Side-chain variation at the interface of an antibody Fv with an archaeal thioredoxin

The starting design was a 228-residue antibody Fv, modelled against the loops and adjoining helices of a thiol reductase thioredoxin from Candidatus Bathyarchaeota archaeon. All structures were predicted, and every binding outcome was computed from their interfaces rather than measured.

Target sequence: MSDVLTVVDFWHERCPWCLMLDPVINELAEEYAGKIKFVKLNVLQSLGNRKLALSYGIMGTPTLVFFCAGRIVGQAVGFMPKENLKKILNDMLQRHRDCIEKSTPLEI

Starting design: VH: QVQLQESGAGLVKPSETLSLTCGVAGGSIRGASWSWIRQPPGKGLEWIGEINFDGITLYNPSLKSRVTISVDTSKSQFSLKLSSVTAADTAVYYCARNYSGGIEDLYLGYWGQGTLVTVSS VL: DIQMTQSPSILSASVGDRVTITCRASQSIGYVLAWYQQKPGKAPTLVIYDASTLQSGVPSRFSGTESGTEFTLTISSLQPDDFATYYCQQGGRLPTTFGQGTKLEIK

Co-folded model of the target and the binder:
Amino acid sequence: MSDVLTVVDFWHERCPWCLMLDPVINELAEEYAGKIKFVKLNVLQSLGNRKLALSYGIMGTPTLVFFCAGRIVGQAVGFMPKENLKKILNDMLQRHRDCIEKSTPLEI
Amino acid sequence: QVQLQESGAGLVKPSETLSLTCGVAGGSIRGASWSWIRQPPGKGLEWIGEINFDGITLYNPSLKSRVTISVDTSKSQFSLKLSSVTAADTAVYYCARNYSGGIEDLYLGYWGQGTLVTVSS
Amino acid sequence: DIQMTQSPSILSASVGDRVTITCRASQSIGYVLAWYQQKPGKAPTLVIYDASTLQSGVPSRFSGTESGTEFTLTISSLQPDDFATYYCQQGGRLPTTFGQGTKLEIK
Repeated sequence: MSDVLTVVDFWHERCPWCLMLDPVINELAEEYAGKIKFVKLNVLQSLGNRKLALSYGIMGTPTLVFFCAGRIVGQAVGFMPKENLKKILNDMLQRHRDCIEKSTPLEI
Repeated sequence: QVQLQESGAGLVKPSETLSLTCGVAGGSIRGASWSWIRQPPGKGLEWIGEINFDGITLYNPSLKSRVTISVDTSKSQFSLKLSSVTAADTAVYYCARNYSGGIEDLYLGYWGQGTLVTVSS
Repeated sequence: DIQMTQSPSILSASVGDRVTITCRASQSIGYVLAWYQQKPGKAPTLVIYDASTLQSGVPSRFSGTESGTEFTLTISSLQPDDFATYYCQQGGRLPTTFGQGTKLEIK
């Protein structure tokens, strides 16, 4: 995993709210380029993907899960407007910064 | 358990609107997705469309300009209207409750008995 | 639209036979495939969902498999009640689509 905050969008093609969220995600992916890595995971593509979604307690789509070095730092469920998601992303960047600082060895 | 029953006129004139209602008993109409499917006599199955638990309708593109699906929660019913019918719309029409195998309601778990609608001049 | 192609269209078999019906998707549909059984004058009934999971109450002689875009329904030892028409359905892409059906007839 990179040391960049990673957002995984759990979605599928039969999810109308996912389709409404896509343009919001695309705009924010441009605005946060270099700060946040956006990844999509289709929960209907394989039983492995379905099992992974269920292991994170995902009960519906869309769901965004936020990772720091492979560890979950947050989750956002459902559709939301751009300004609401932007606030969440900024909060998750802070949590990611805190996660990275705890993992960095202190200088002697 | 959930029981479904189609009702409506069995004979519709060409160019008019086919209108069917599905009554839902033995379960809540809220919190589920509901579908319409049709089968021309002696032929295969065609999905018409569905209304999901959020009230969003999804239609087969081949029928989208002619189809309306709606829900009346106070009557525990959902309905189908298909406008501008022709003889090609003669079929057995089924209502169904979608079935979840996991995360989403992707399959057709409970079907009504079906009702034949004939389009004839 | 995803085309679902079933084979064979008609299958003649005897009680006790092992039979296999195939459904092929024109594109990937993941695991999102169901099998339905329909008897004359009746509505279809769900037999298998998620490619290989038996619906509650379905006898264990029914099974389903998935390999890429090819899906199978197998009945290991036919019973008289199993003579019917079988349809596959993909639910992974819109519009949801059915195979053309396989009529399983007594030989």

Binder residues carry the prefix H: (heavy chain) or L: (light chain), and unprefixed residues belong to the target. Numbering is sequential along each chain and follows no antibody scheme.

Both chains converged on Arg14, which formed a salt bridge with H:Glu50, hydrogen-bonded to the backbones of H:Leu106 and L:Gly91, and lay against H:Leu106 and L:Leu94. Nearby, L:Arg93 paired with Glu13, H:Glu104 hydrogen-bonded to His12 and Thr61, H:Asp54 hydrogen-bonded to Trp17, and H:Ile56 covered Pro16 and Trp17. A second patch, from Val43 to Leu54, was met by L:Tyr31, L:Val32, H:Ile103 and H:Leu106, with Arg50 held by L:Asp50 and the backbone of H:Gly101. Each trial modified the best design so far, the incumbent, and was compared with it.

1. Following H:p.Leu106Ala + L:p.Thr96Lys, the Fv was predicted to bind more weakly. H:Leu106 had rested against Arg14 and Leu44, while L:Thr96 had grazed Arg14. The variant could not be placed reliably, but alanine presumably removed nonpolar surface, and lysine may have brought a repelling charge close to Arg14.

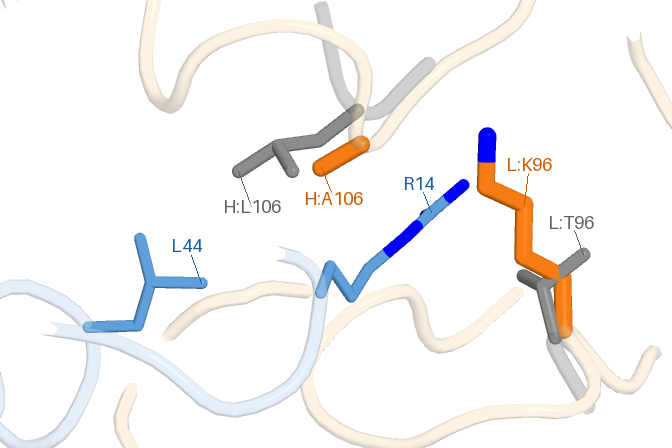
H:p.Leu106Ala + L:p.Thr96Lys laid onto the earlier pose, with old side chains in gray, new ones in orange, and the target's Arg14 and Leu44 in blue. Here and below, any dashes link polar atoms that lie close in one sampled model; a bond that most other predictions lack is treated as absent in the text.

2. The computed result of H:p.Leu106Arg + L:p.Gly92Leu was poorer binding. No dependable pose emerged. Arginine would have set a positive charge where leucine had lain against Arg14, and the leucine replacing L:Gly92 may have crowded a turn that had only skimmed Glu13, Arg14 and Leu44.

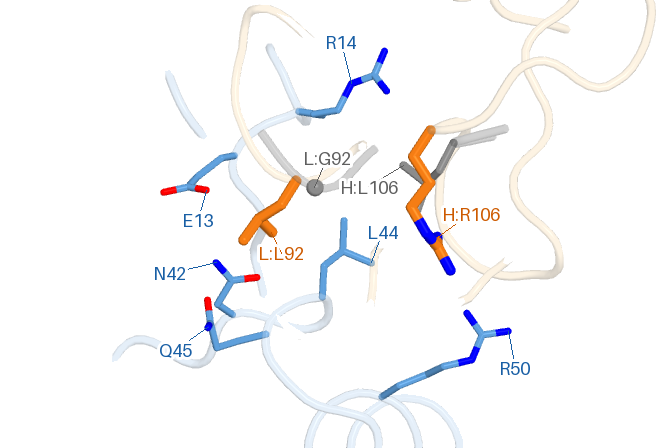
H:p.Leu106Arg + L:p.Gly92Leu among target residues including Glu13, Arg14 and Leu44.

3. With H:p.Asp54Asn + H:p.Glu104Ile, the modelled association seemed to deteriorate. The new contacts were uncertain. Asparagine could in principle have kept the hydrogen bond to Trp17, whereas the isoleucine side chain could not reproduce those to His12 and Thr61, although the trial did not separate the two effects.

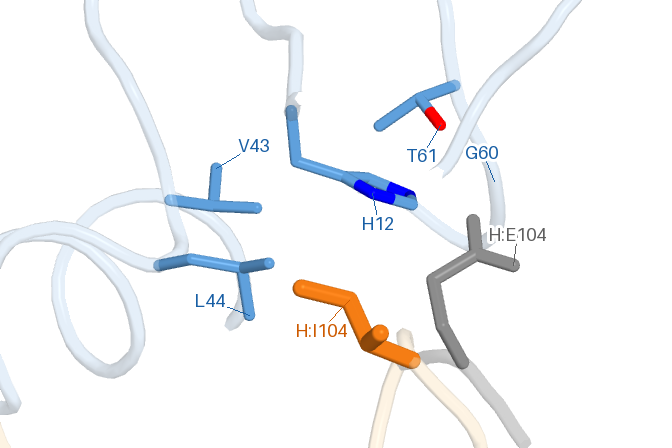
H:p.Glu104Ile beside His12, Val43, Leu44, Gly60 and Thr61.

4. After L:p.Val32Ile + L:p.Gly91Ala, the Fv was expected to bind less strongly. L:Val32 had touched Leu44, and the L:Gly91 backbone had hydrogen-bonded to Arg14. Each side chain gained only one carbon, which suggested little spare room at one site or both, though no trustworthy pose was available to confirm this.

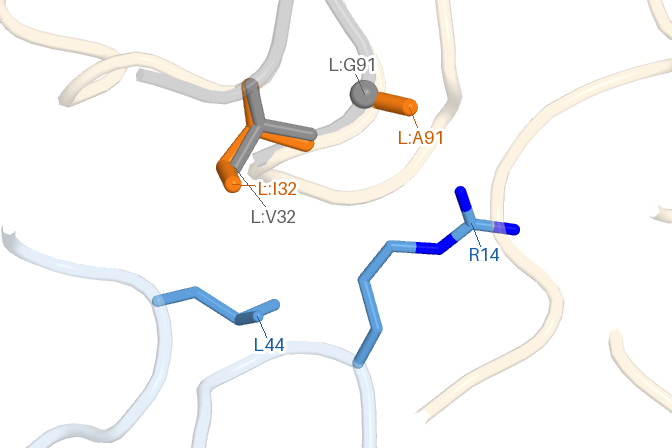
L:p.Val32Ile + L:p.Gly91Ala next to Arg14 and Leu44.

5. The net effect of L:p.Tyr31Trp + L:p.Leu94Glu was poorer predicted binding. L:Tyr31 had hydrogen-bonded to the Val43 backbone while lying among Leu44, Ser46, Leu47 and Arg50. The variant's placement was unresolved, but the larger ring may have fitted badly, and glutamate, despite its complementary charge, may not have replaced the packing of L:Leu94 against Arg14.

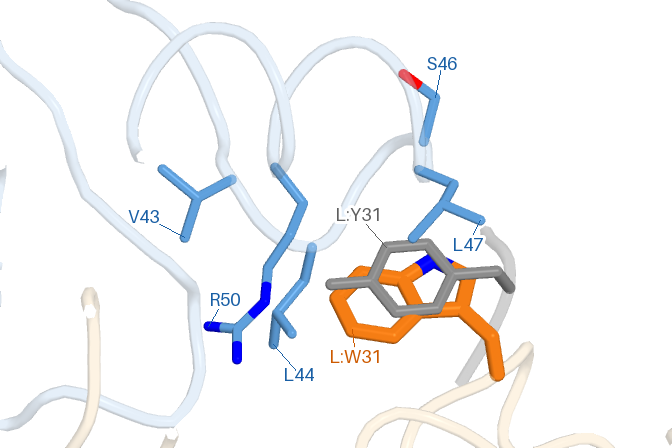
L:p.Tyr31Trp with Val43, Leu44, Ser46, Leu47 and Arg50.

6. With H:p.Ile103Gly + H:p.Leu106Tyr, the computed association appeared to weaken. Glycine removed the side chain that had met Val43 and Leu54, and tyrosine was possibly too bulky for the space beside Arg14 and Leu44. The model gave no reliable arrangement, and the starting design remained the incumbent.

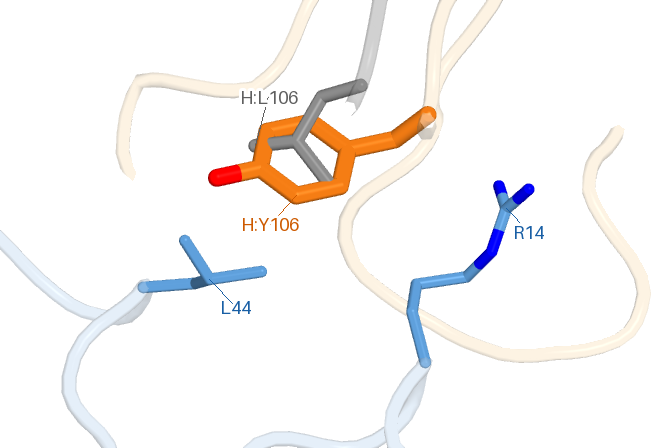
H:p.Leu106Tyr beside Arg14 and Leu44.

7. Following H:p.Ile56Leu + H:p.Gly102Tyr, the Fv was predicted to bind far more strongly. Where glycine had merely brushed Arg50, H:Tyr102 lay against Arg50 and Leu54 and hydrogen-bonded to the Ile58 backbone. H:Leu56 made no consistent contact in this model, and both the H:Gly101 bond to Arg50 and the H:Ile103 contact with Leu54 disappeared. Filling vacant space with a ring plausibly outweighed these losses, although neither substitution was tested alone. Both were carried forward in the new incumbent.

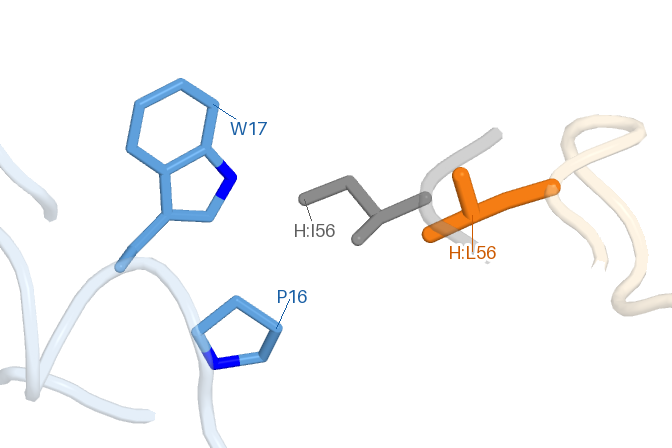
H:p.Ile56Leu with Pro16 and Trp17.

8. The computed result of L:p.Tyr31Val + L:p.Asp50Tyr was much poorer binding. The incumbent had engaged Arg50 through both the L:Tyr31 ring and a salt bridge from L:Asp50. No credible pose was obtained, but the pair removed that negative charge, and valine was probably too short to span Leu44, Ser46, Leu47 and Arg50.

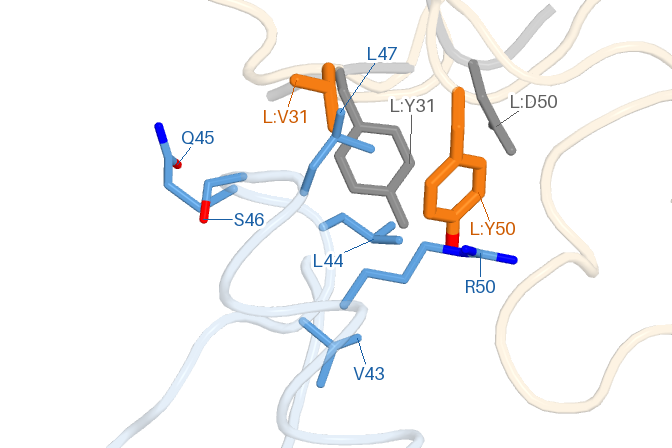
L:p.Tyr31Val + L:p.Asp50Tyr with Arg50 and the stretch from Val43 to Leu47.

9. With L:p.Tyr31Trp + L:p.Arg93Ser, the modelled association seemed to deteriorate sharply. L:Arg93 had lain along Glu13 and formed a salt bridge with it, which a short, neutral serine could not do. Tryptophan may also have disturbed the packing around Leu44 and Leu47, though the variant's geometry remained uncertain.

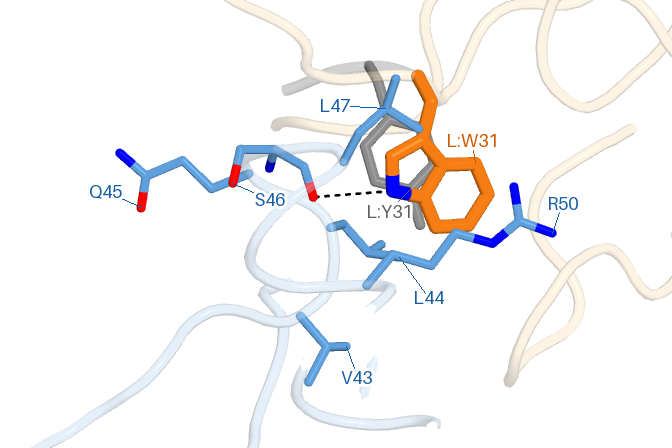
L:p.Tyr31Trp with Val43 through Leu47, and Arg50.

10. After H:p.Asn98Met + H:p.Tyr102Phe, the Fv was expected to bind more strongly. H:Phe102 kept the contacts with Arg50 and Leu54 without the hydrogen bond to Ile58, so the hydroxyl appeared dispensable. H:Met98 just reached Arg14, whereas asparagine had made no stable contact. These small differences did not clearly explain the gain. Both substitutions passed into the incumbent.

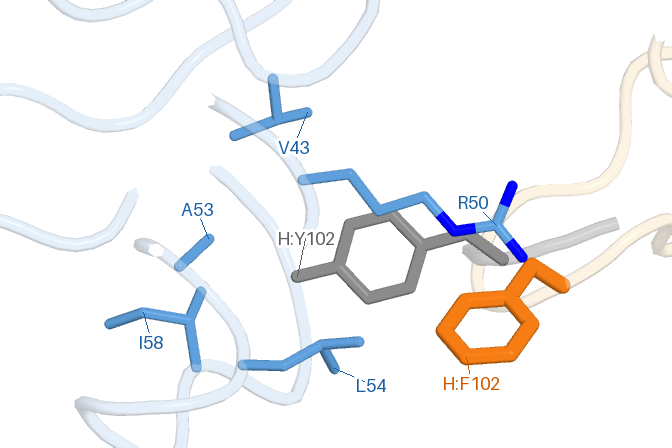
H:p.Tyr102Phe among Val43, Arg50, Ala53, Leu54 and Ile58.

11. The net effect of H:p.Asn52Met + L:p.Gly30His was far poorer predicted binding. L:His30 added a hydrogen bond to Glu13 and pressed against Leu44 and Gln45, while H:Met52 lost asparagine's marginal contact with Pro16. Arg14 gained packing from L:Leu94 and a hydrogen bond from L:Thr96 but lost packing from H:Leu58 and H:Leu106, and the L:Leu94 backbone released Glu13. The added contacts may therefore have come at the expense of the fit around Arg14.

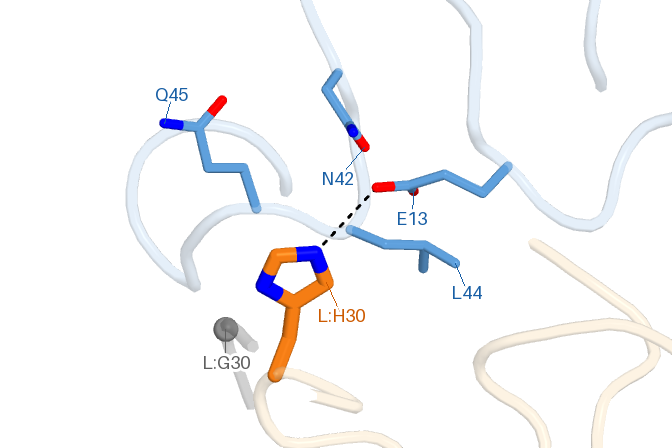
L:p.Gly30His beside Glu13, Asn42, Leu44 and Gln45.

12. With L:p.Gly30Tyr + L:p.Tyr31Trp, the computed association appeared to weaken. L:Tyr30 reached Gln45 and Ser46, and L:Trp31 still met Leu44, Leu47 and Arg50 but lacked the hydrogen bond to Val43. Although H:Glu104 gained a bond to the Thr61 backbone, the salt bridges from L:Asp50 to Arg50 and from L:Arg93 to Glu13 both broke, suggesting that the extra bulk had displaced neighbouring charge pairs.

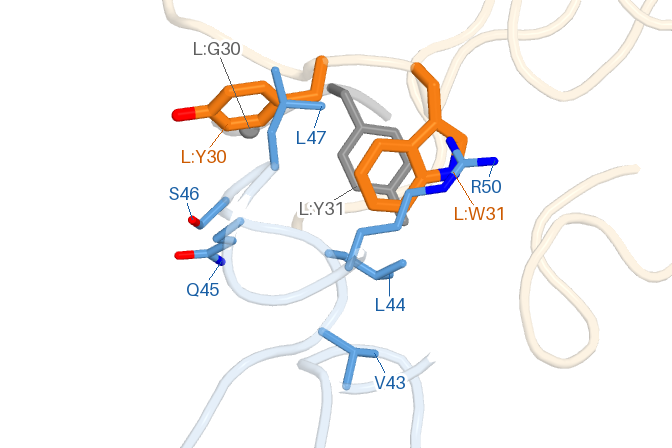
L:p.Gly30Tyr + L:p.Tyr31Trp with Val43 through Leu47, and Arg50.

13. Following H:p.Glu50Gln + H:p.Asn52Met, the Fv was predicted to bind far more weakly. Glutamine, similar in shape to glutamate but neutral, left only a glancing contact with Arg14 in place of the salt bridge, and H:Met52 again found no lasting partner. H:Leu56 lost Trp17 and H:Leu58 lost Arg14 and Pro16, while H:Ile103 gained Met59 and L:Leu94 gained Arg14. The missing charge was a plausible cause, but H:Met52 had also accompanied the large decline in trial 11.

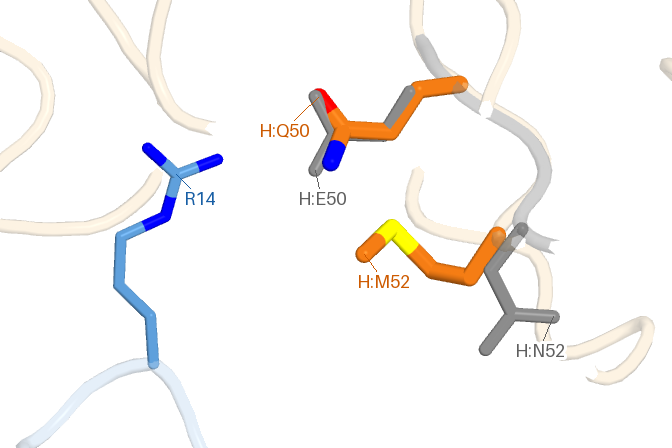
H:p.Glu50Gln + H:p.Asn52Met near Arg14, with the old binder laid onto the new pose.

14. The computed result of H:p.Leu56Ile + H:p.Phe102Val was poorer binding. The partners were unchanged: H:Ile56 met Pro16 and Trp17, as leucine did in this incumbent, and H:Val102 met Arg50 and Leu54. Valine probably covered that surface less fully than a ring, although the return to isoleucine may also have contributed.

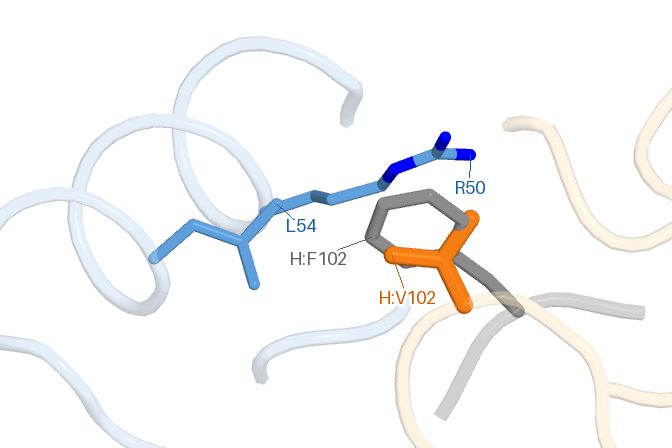
H:p.Phe102Val beside Arg50 and Leu54.

15. With L:p.Gly91Tyr + L:p.Leu94Asp, the modelled association seemed to deteriorate greatly. The backbones of L:Gly91 and L:Leu94 had hydrogen-bonded to Arg14 and Glu13, respectively. The complex could not be modelled with confidence, but tyrosine may have obstructed Arg14, in keeping with trial 4, and aspartate may have repelled Glu13.

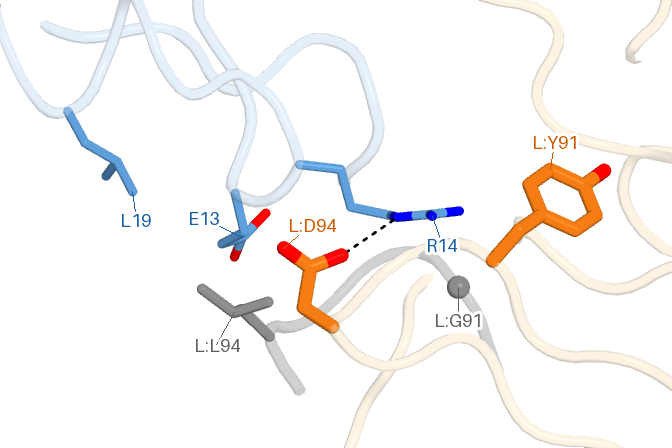
L:p.Gly91Tyr + L:p.Leu94Asp with Glu13, Arg14 and Leu19.

16. After H:p.Glu50His + H:p.Leu106Tyr, the Fv was expected to bind much less strongly. Both original residues had held Arg14, one by a salt bridge and the other by packing and a backbone hydrogen bond. No secure pose was found, perhaps because a largely neutral histidine and a bulky tyrosine spoiled the charge and shape of the site together.

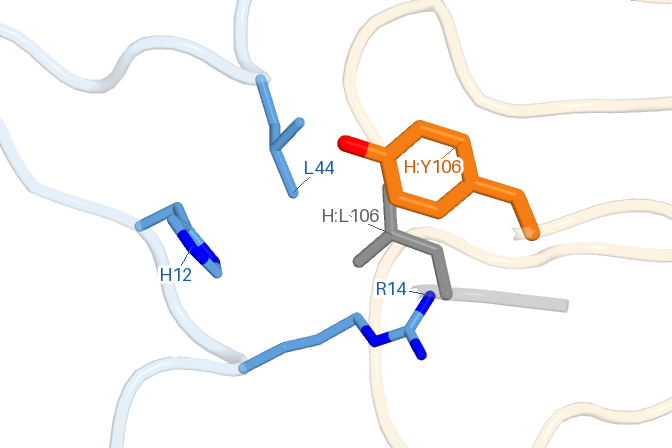
H:p.Leu106Tyr with His12, Arg14 and Leu44.

17. The net effect of H:p.Glu104Leu + L:p.Tyr31Asp was much poorer predicted binding. In this incumbent H:Glu104 had rested against His12, where leucine offered no polar group. Aspartate would have replaced a broad ring with a small charged group beside the nonpolar Leu44 and Leu47. Either could have been costly, and the variant's placement was too doubtful to distinguish them.

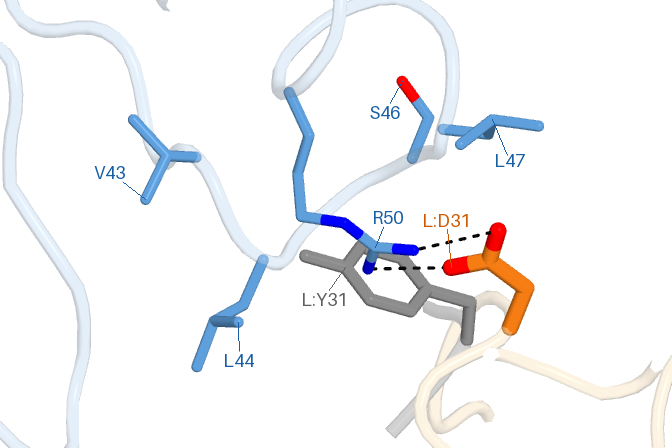
L:p.Tyr31Asp among Val43, Leu44, Ser46, Leu47 and Arg50.

18. With H:p.Asp105Tyr + L:p.Arg93His, the modelled association seemed to hold. Neither H:Asp105 nor its replacement engaged the target consistently. L:His93 stayed against Glu13 and exchanged the salt bridge for a hydrogen bond, suggesting that a polar partner could suffice there. The incumbent was retained.

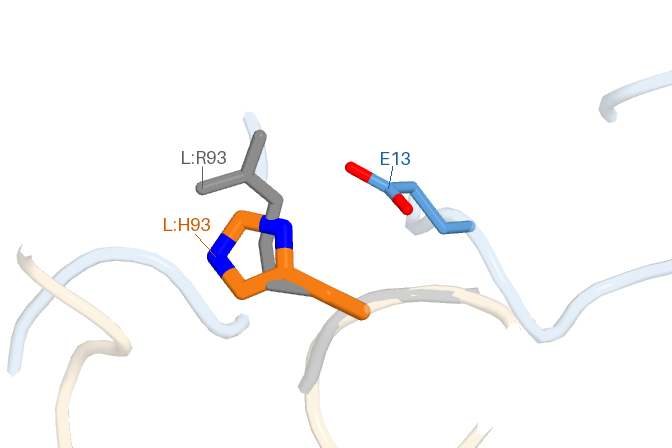
L:p.Arg93His beside Glu13.

The best design overall was that of trial 10, which differed from the start by H:p.Ile56Leu + H:p.Asn98Met + H:p.Gly102Phe. It was predicted to bind far more strongly than the starting design, and its interface was modelled with moderate confidence.

Final design: VH: QVQLQESGAGLVKPSETLSLTCGVAGGSIRGASWSWIRQPPGKGLEWIGEINFDGLTLYNPSLKSRVTISVDTSKSQFSLKLSSVTAADTAVYYCARMYSGFIEDLYLGYWGQGTLVTVSS VL: DIQMTQSPSILSASVGDRVTITCRASQSIGYVLAWYQQKPGKAPTLVIYDASTLQSGVPSRFSGTESGTEFTLTISSLQPDDFATYYCQQGGRLPTTFGQGTKLEIK

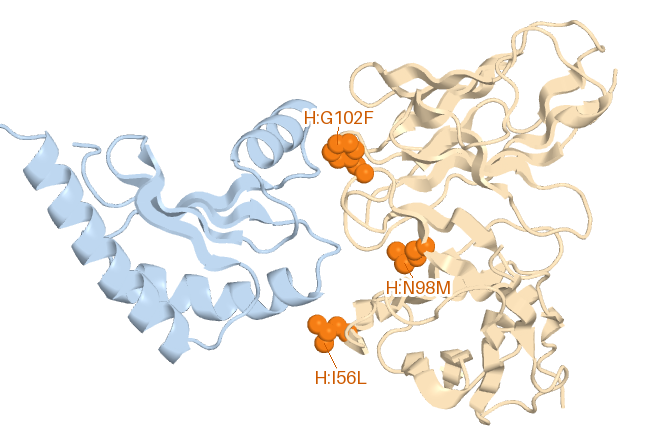
The final complex, with the target in pale blue, the binder in pale orange, and side chains differing from the start as orange spheres.

Because every trial paired two substitutions, the preferences at individual positions remained inferences. The predictions favored a close-fitting, acidic site for Arg14, with a carboxylate at H:Glu50, aliphatic side chains at H:Leu58 and H:Leu106, and no side chain at L:Gly91. On the second patch they favored an aromatic ring, as in H:Phe102, against Arg50 and Leu54, a negative charge at L:Asp50, a compact L:Val32, and L:Tyr31 to combine broad packing with a hydrogen bond to Val43. The preferred design also placed H:Met98 near Arg14, H:Asp54 and H:Leu56 against Trp17, and H:Glu104 against His12, while Glu13 appeared to accept histidine in place of L:Arg93.

The predictions disfavored variants that put positive charge near Arg14, removed the acids paired with Arg14 or Arg50, made L:Leu94 acidic, or replaced H:Leu106, H:Glu104 or L:Tyr31. The same held for methionine in place of H:Asn52 and for added bulk at L:Gly30, L:Gly91 or L:Gly92. Overall, they favored extra nonpolar coverage of the target where it left the network around its two arginines largely intact.